Engineer: The target is an antibiotic biosynthesis monooxygenase from Pseudomonadota: MTLHAFATITPKPAHFDDARAAICNIVQRTRDETGCLAFNLLENRDQGTLHLSENWADRPALDAHYAKDYTKEVFAQYEDWLAEPVAITFMQAVEVA

The starting binder is a nanobody: EVQLVESGGGLVQPGGSLRLSCAASGFLSDFNAVAWYRQAPGKGRELVAGIIIKVINIYADSVKGRFTISRDNAKNTLYLQMNSLRPEDTAVYYCAADHGFLADVDNIDHWGQGTLVTVSS

Backbone model:
């Protein structure tokens, strides 16, 4: 079953551009991963947040993404840069007739 | 061997608050995921809240906006702040630690013994 996920990233104000750059650097590699169906980075500078809209073929594909060295590098940097933890919500597609 | 010990459960009225604690004998930072699960009578264990790879928080839909997971690395302790409690939140709450990413409740590495939360008018 495919997974739809929306992540909200809230960096400390002094680290917004650092957090943004870290994700930007992995977007294409992430899109190239087996089972990545969508990986879109969005920003709201007025509120100081970054967002990811993700679609994964199945849970193993998402877990493999978390295990990638470049993903772990981002999360290691985020320990010092985030004002609050990344929030992820899993969602289901709504069928439209 | 890591041992997890929960505390903070009890009887509370609807709308009340409780804070659960989970003390670990080993380093929680050694696991890819730490979480709170709960089990109501006659039901399976369900994920309530988790922290994945130290920086990602996930919540069951039924508790979003009411519960907050957190941890204190210096104290090696996982917390669950539960606000606006409802009778449906009545369950035994379990602390969990996992080298995976919480994908399969049947393959979680370590469980605590549980602490009972009862929400009753």
């Amino acid at each position: 079953m495919t997974l739809h996920a929306f992540a909200t990233i809230t960096p400390k104000p002094a680290h917004f551009d650092d957090a943004r750059a870290a994700i930007c650097n992995i977007v294409q590699r992430t899109r190239d991963e087996t089972g990545c169906l969508a990986f879109n980075l969005l920003e709201n500078r007025d509120q100081g947040t970054l967002h990811l809209s993700e679609n994964w073929a199945d849970r193993p594909a998402l877990d493999a993404h978390y295990a990638k060295d470049y993903t772990k590098e981002v999360f290691a940097q985020y320990e010092d840069w985030l004002a609050e933890p990344v929030a992820i919500t899993f969602m289901q597609a709504v069928e439209v007739a | 061997e890591v041992q997890l010990v929960e505390s903070g459960g009890g009887l509370v009225q609807p709308g009340g608050s409780l804070r659960l604690s989970c003390a670990a004998s080993g380093f929680l930072s050694d696991f890819n995921a730490v979480a709170w699960y709960r089990q109501a009578p006659g039901k399976g264990r369900e994920l309530v809240a988790g922290i994945i790879i130290k920086v990602i928080n996930i919540y069951a839909d039924s508790v979003k906006g009411r519960f907050t997971i957190s941890r204190d690395n210096a104290k090696n302790t996982l917390y669950l702040q539960m606000n606006s409690l409802r009778p449906e939140d009545t369950a035994v709450y379990y602390c969990a630690a996992d080298h995976g990413f919480l994908a399969d409740v049947d393959n979680i590495d370590h469980w605590g013994q549980g602490t009972l939360v009862t929400v009753s008018s």

How does it sit on the target?

Analyst: Every structure and binding effect here is inferred by computation, not measured. Numbering is sequential along each chain, with no antibody scheme.

The binder's CDR2 runs along a target strand, with backbone hydrogen bonds from Val55 to target Val86 and from Asn57 to target Val86 and Ile88. Binder Ile53 and Ile56 rest against the target's helical residues Tyr66 and Phe75, while binder Lys54 forms a salt bridge with target Glu79. In CDR3, Phe101 meets target Arg59, Asp63 and Tyr66, and framework Lys64 hydrogen-bonds to target Thr89.

Engineer: What does Asn57Leu do in CDR2?

Analyst: Predicted binding is reduced, so the start remains the baseline. Asparagine lies against target Pro85 while pairing with the strand. The leucine variant cannot be placed reliably, which leaves the cause unclear.

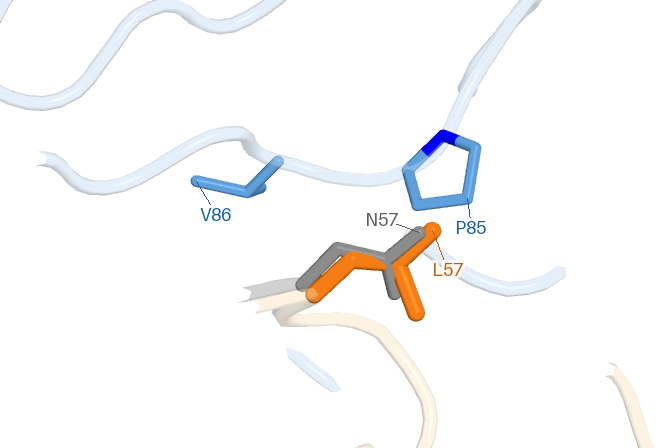
Asn57Leu beside target Pro85 and Val86, with the old side chain gray, the new one orange and target residues blue. These views use one predicted model apiece and draw its polar contacts as dashes; only those that persist from model to model count as bonds in the text.

Engineer: And Asn57His?

Analyst: It is favored by the calculation and becomes the baseline. Histidine keeps the contact with target Pro85 and the backbone bond to Val86, though not the bond to Ile88. Binder Phe101 now reaches target Ala67, and binder Lys64 loses its bond to target Thr89. The ring may sit well against proline, but this mixed exchange does not clearly explain the gain.

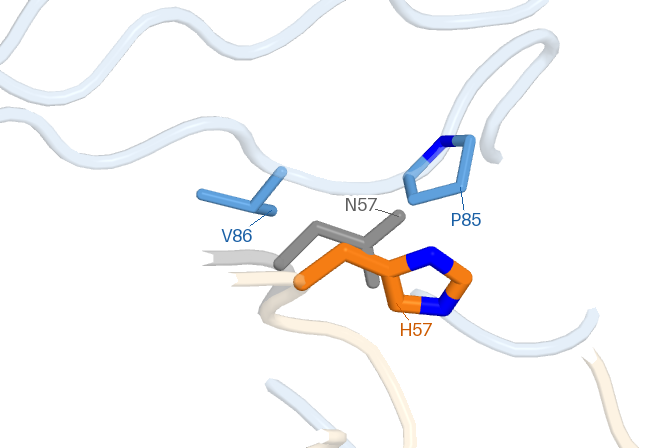
Asn57His beside target Pro85 and Val86.

Engineer: What about Ile58Phe next door?

Analyst: Predicted binding is essentially unchanged, and Ile58 stays. Either side chain only grazes target Ile88, so the ring probably has little to engage.

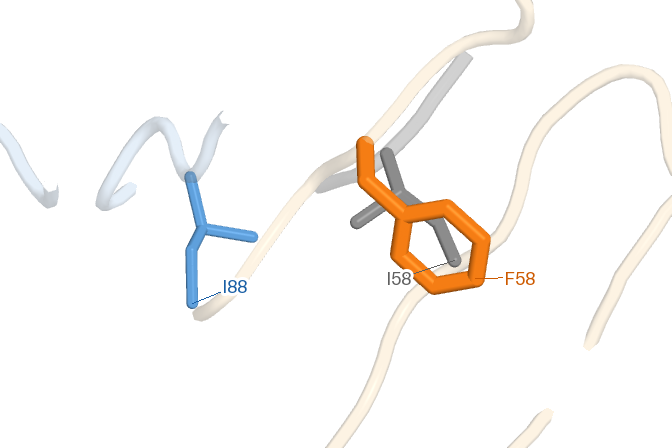
Ile58Phe near target Ile88.

Engineer: How does Ile53Leu fare, also in CDR2?

Analyst: Predicted binding is greatly improved, and Leu53 joins His57 in the baseline. Leucine holds on to target Tyr66 and Phe75 and adds Lys72. Moving the branch one carbon outward may let it fit between the aromatic rings and the lysine's hydrocarbon stem.

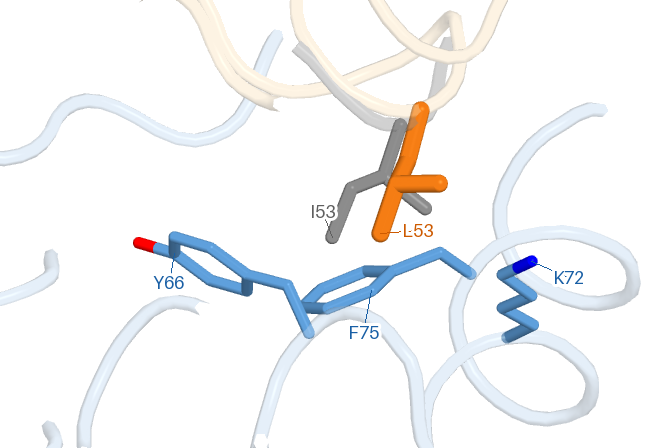
Ile53Leu among target Tyr66, Lys72 and Phe75.

Engineer: Suppose the step is Leu53Met.

Analyst: That is disfavored by the calculation. Methionine still meets target Tyr66 and Phe75 but misses Lys72. A flexible, unbranched chain seems to fill this space less well than leucine.

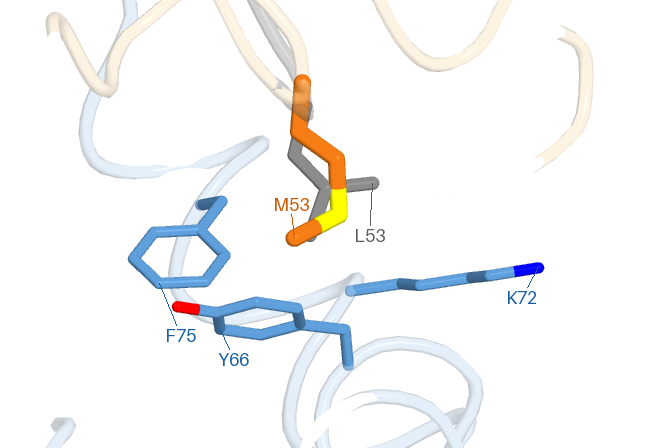
Leu53Met among target Tyr66, Lys72 and Phe75.

Engineer: Over in CDR3, what happens with Ala103Val?

Analyst: Predicted binding is sharply reduced. Valine touches target Arg59 just as alanine does, but binder Leu53 loses target Lys72. Branching close to the backbone may shift the loop and disturb packing elsewhere.

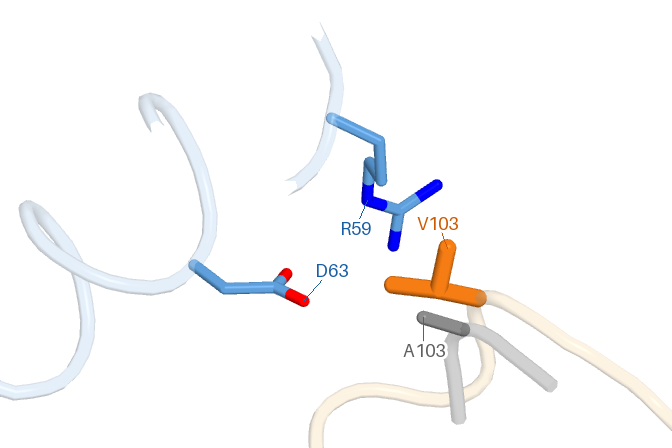
Ala103Val near target Arg59 and Asp63.

Engineer: What does His57Trp do in CDR2?

Analyst: The calculation strongly disfavors it. Both residues lean on target Pro85 and bond to the Val86 backbone, so the contacts do not account for the drop. The larger ring may be awkward beside the strand.

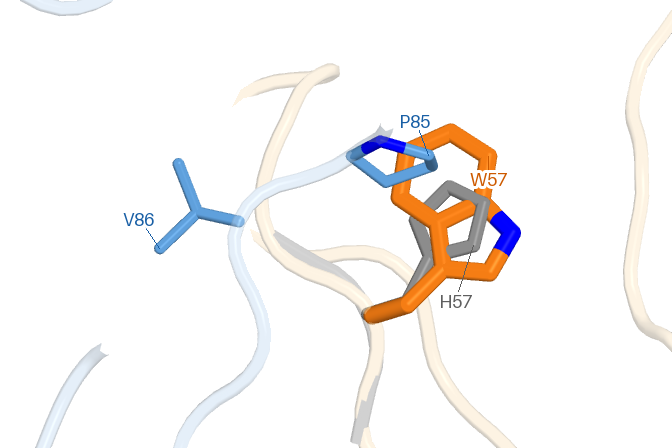
His57Trp beside target Pro85 and Val86.

Engineer: And Phe101Asn in CDR3?

Analyst: Predicted binding is much reduced. Phenylalanine covers target Asp63, Tyr66 and Ala67, and its backbone bonds to Arg59. Asparagine gains a hydrogen bond to Asp63 but gives up Ala67 and Arg59, while binder Leu53 parts from target Lys72. The new polar bond apparently cannot replace the ring's broad surface.

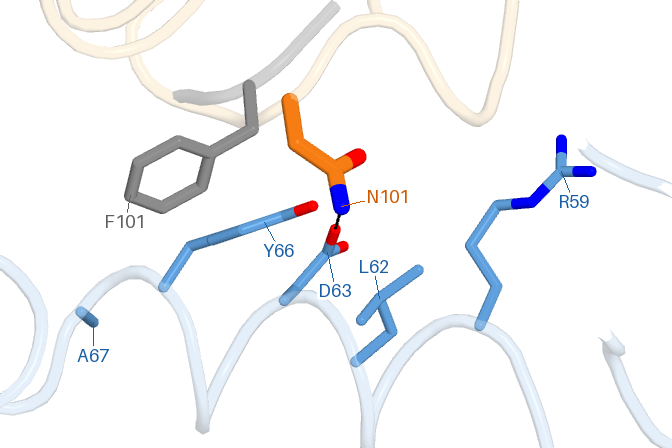
Phe101Asn with target Arg59, Leu62, Asp63, Tyr66 and Ala67.

Engineer: How does Ala103Arg compare with the baseline?

Analyst: Predicted binding is about the same, so the mutation is not carried forward. Arginine keeps target Arg59, reaches Pro60 and forms a salt bridge with Asp63. The cost of ordering a long side chain and stripping water from the charges may cancel those gains.

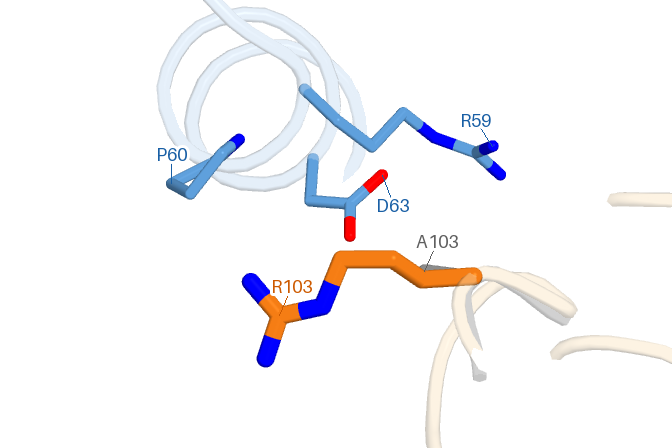
Ala103Arg with target Arg59, Pro60 and Asp63.

Engineer: What about Ile56Pro in CDR2?

Analyst: It is heavily disfavored by the calculation. Isoleucine spans target Phe75, Val86 and Ile88, whereas proline retains only Phe75, and binder Val55 loses its backbone bond to target Val86. New contacts do not compensate: binder Ile52 meets target Tyr66, binder Ile58 meets target Phe90, and binder His57 bonds to target Ile88. Proline's constrained backbone probably distorts the strand pairing.

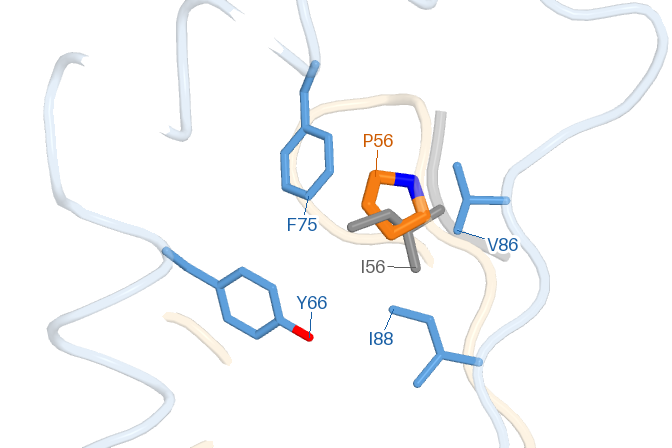
Ile56Pro with target Tyr66, Phe75, Val86 and Ile88.

Engineer: And its neighbor, with Val55Leu?

Analyst: This step greatly reduces predicted binding. Valine contacts target Phe75, Glu79 and Leu82. Leucine keeps the backbone bond but trades Glu79 for packing against Tyr78 and Val86. Binder Ile52, His57 and Ile58 gain the same contacts as in the proline variant, yet binder Leu53 loses target Lys72 and binder Lys54 loses target Glu79. The extra length may push CDR2 into a poorer position.

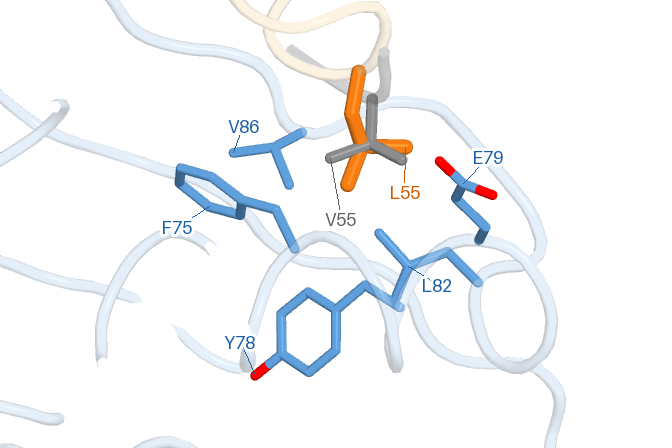
Val55Leu with target Phe75, Tyr78, Glu79, Leu82 and Val86.

Engineer: What is the effect of Phe101Ile?

Analyst: It is strongly disfavored by the calculation. Isoleucine stays against target Asp63 and Tyr66 and picks up Leu62, but loses Ala67 and the backbone bond to Arg59. Being hydrophobic does not appear to be enough here.

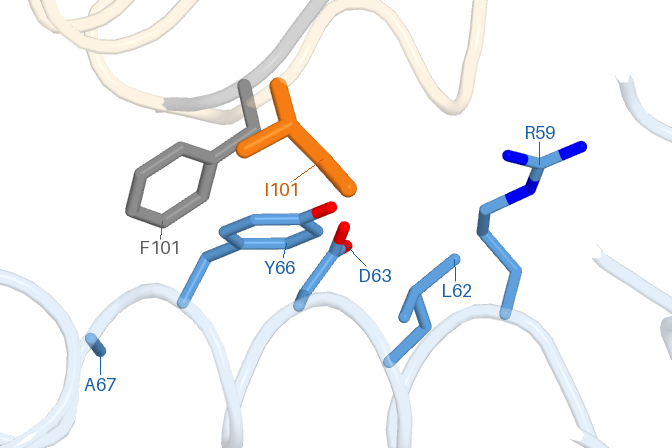
Phe101Ile with target Arg59, Leu62, Asp63, Tyr66 and Ala67.

Engineer: How about Leu53Val?

Analyst: Predicted binding is reduced by a wide margin. Valine keeps target Phe75 but lets go of Tyr66 and Lys72, presumably because it is too short to bridge them.

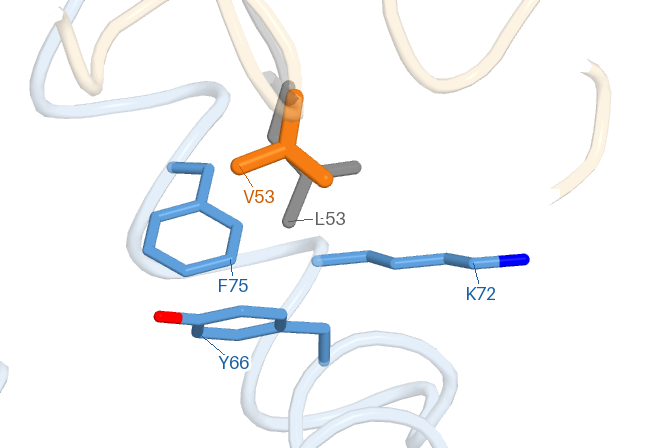
Leu53Val among target Tyr66, Lys72 and Phe75.

Engineer: What does Phe101Trp give?

Analyst: A large reduction in predicted binding. Tryptophan preserves the ring's packing and extends to target Lys72, but the backbone bond to target Arg59 goes. Binder Leu53 loses target Tyr66 and Lys72, although binder His57 gains a backbone bond to target Ile88. The bigger ring seems to compete with the leucine for space.

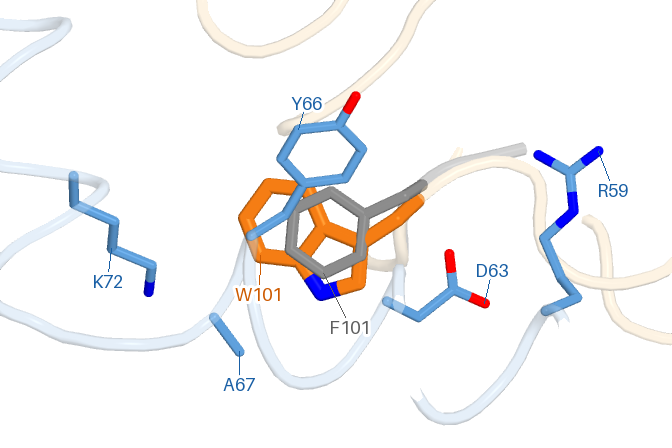
Phe101Trp with target Arg59, Asp63, Tyr66, Ala67 and Lys72.

Engineer: And Phe101Met?

Analyst: The calculation disfavors it heavily. Methionine maintains the bond to target Arg59 and the packing against Asp63 and Tyr66, dropping only Ala67. So large a penalty suggests that the flat, rigid shape of phenylalanine matters too.

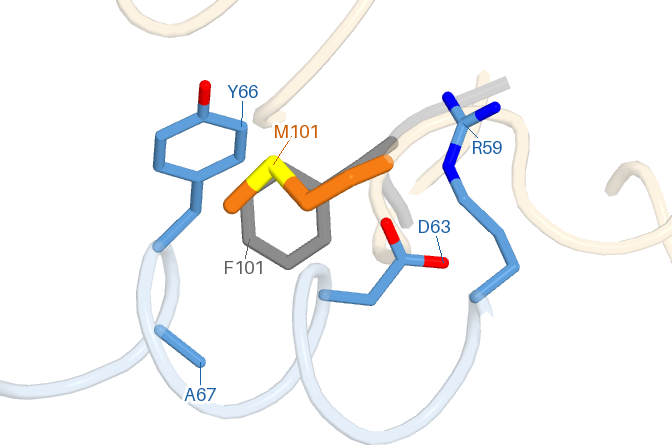
Phe101Met with target Arg59, Asp63, Tyr66 and Ala67.

Engineer: How does Val55Thr fare?

Analyst: Predicted binding is reduced. Threonine keeps target Glu79 and the backbone bond to Val86, but exchanges Phe75 and Leu82 for Tyr78. It is about valine's size, so its hydroxyl is probably a poor match for those nonpolar neighbors.

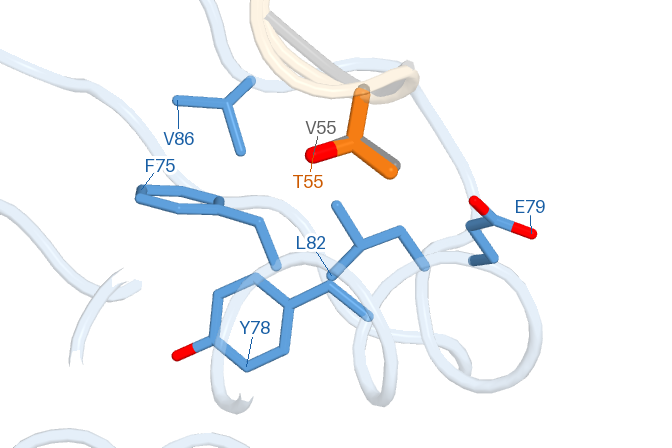
Val55Thr with target Phe75, Tyr78, Glu79, Leu82 and Val86.

Engineer: What happens with Ala103Gly?

Analyst: Predicted binding is improved, and Gly103 enters the baseline. Alanine presses on target Arg59, while glycine only skims Arg59 and Asp63, so added contact is not the explanation. Greater backbone freedom may help CDR3 settle, which would fit the penalty for valine and the tolerance of long but flexible arginine.

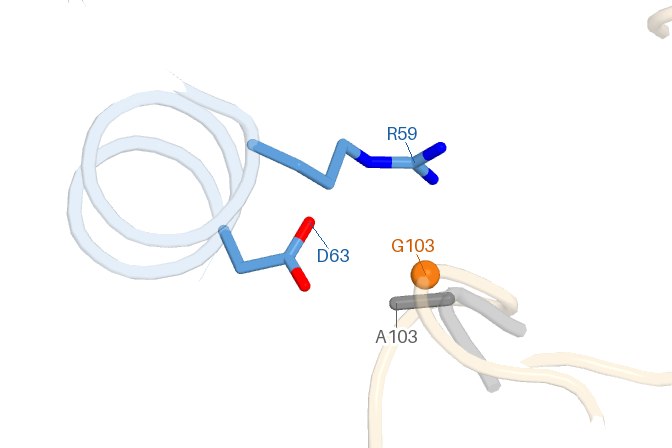
Ala103Gly near target Arg59 and Asp63.

Engineer: And Leu102Tyr, beside it in CDR3?

Analyst: That mutation is strongly disfavored by the calculation. Leucine hardly reaches target Arg59, and tyrosine merely brushes Arg59 and Asp63. Binder Ile52 and Ile58 gain target Tyr66 and Phe90 respectively, but binder Leu53 loses target Lys72. The effect is probably indirect, through a shift in how the loops sit.

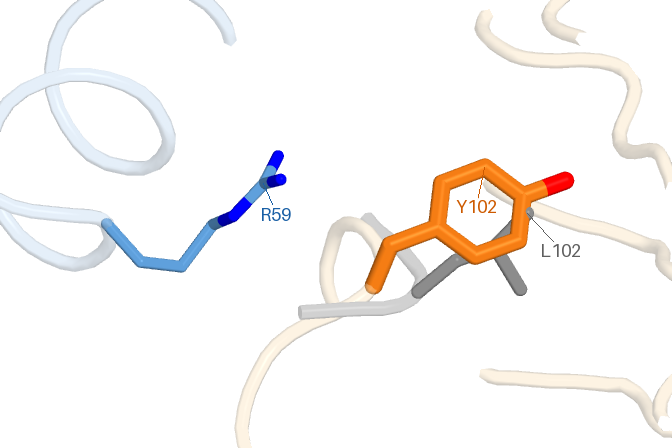
Leu102Tyr near target Arg59.

Engineer: What about Phe101Gln?

Analyst: Predicted binding is greatly reduced. Glutamine holds target Tyr66 and the backbone bond to Arg59 but loses Asp63 and Ala67. Binder Ile56 picks up target Tyr66, while binder Leu53 slips off target Lys72. A flexible polar chain seems unable to cover the helix as the ring does.

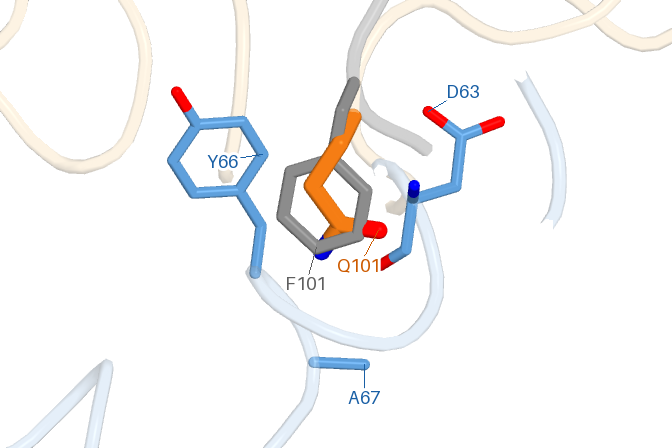
Phe101Gln with target Asp63, Tyr66 and Ala67.

Engineer: Which design comes out best overall?

Analyst: The one carrying Ile53Leu, Asn57His and Ala103Gly. Its predicted binding is greatly improved over the start, and its interface is modelled with confidence.

Its sequence is: EVQLVESGGGLVQPGGSLRLSCAASGFLSDFNAVAWYRQAPGKGRELVAGIILKVIHIYADSVKGRFTISRDNAKNTLYLQMNSLRPEDTAVYYCAADHGFLGDVDNIDHWGQGTLVTVSS

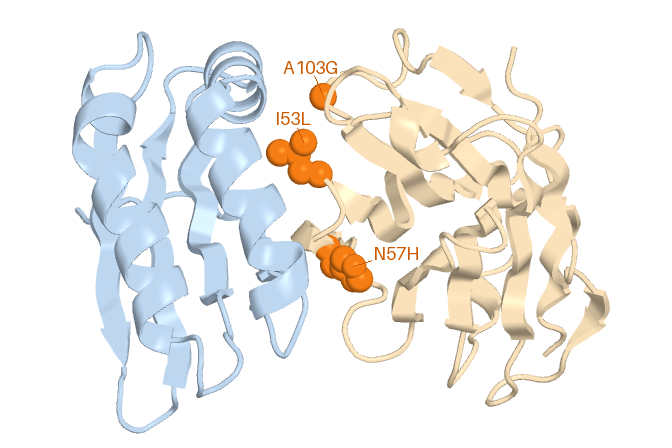
The final complex, with the target pale blue, the binder pale orange and the side chains that differ from the start as orange spheres.

Engineer: So what does this target want from a binder?

Analyst: The predictions favor a CDR2 that pairs with the target backbone at Val86 and sets closely fitted nonpolar side chains around target Phe75. On the binder, that means leucine at 53 to span target Tyr66, Lys72 and Phe75, compact valine at 55 and isoleucine at 56. At 57, histidine's modest polar ring is preferred against target Pro85. In CDR3, they favor phenylalanine at 101, lying across target Asp63, Tyr66 and Ala67, followed by leucine at 102 and glycine at 103.

They disfavor valine or methionine at binder position 53, a longer or polar residue at 55, proline at 56, leucine or tryptophan at 57, every replacement tried at 101, tyrosine at 102 and valine at 103. Extra contacts alone are a poor guide, since several variants gain them and still fall in predicted binding, often as binder Leu53 separates from target Lys72.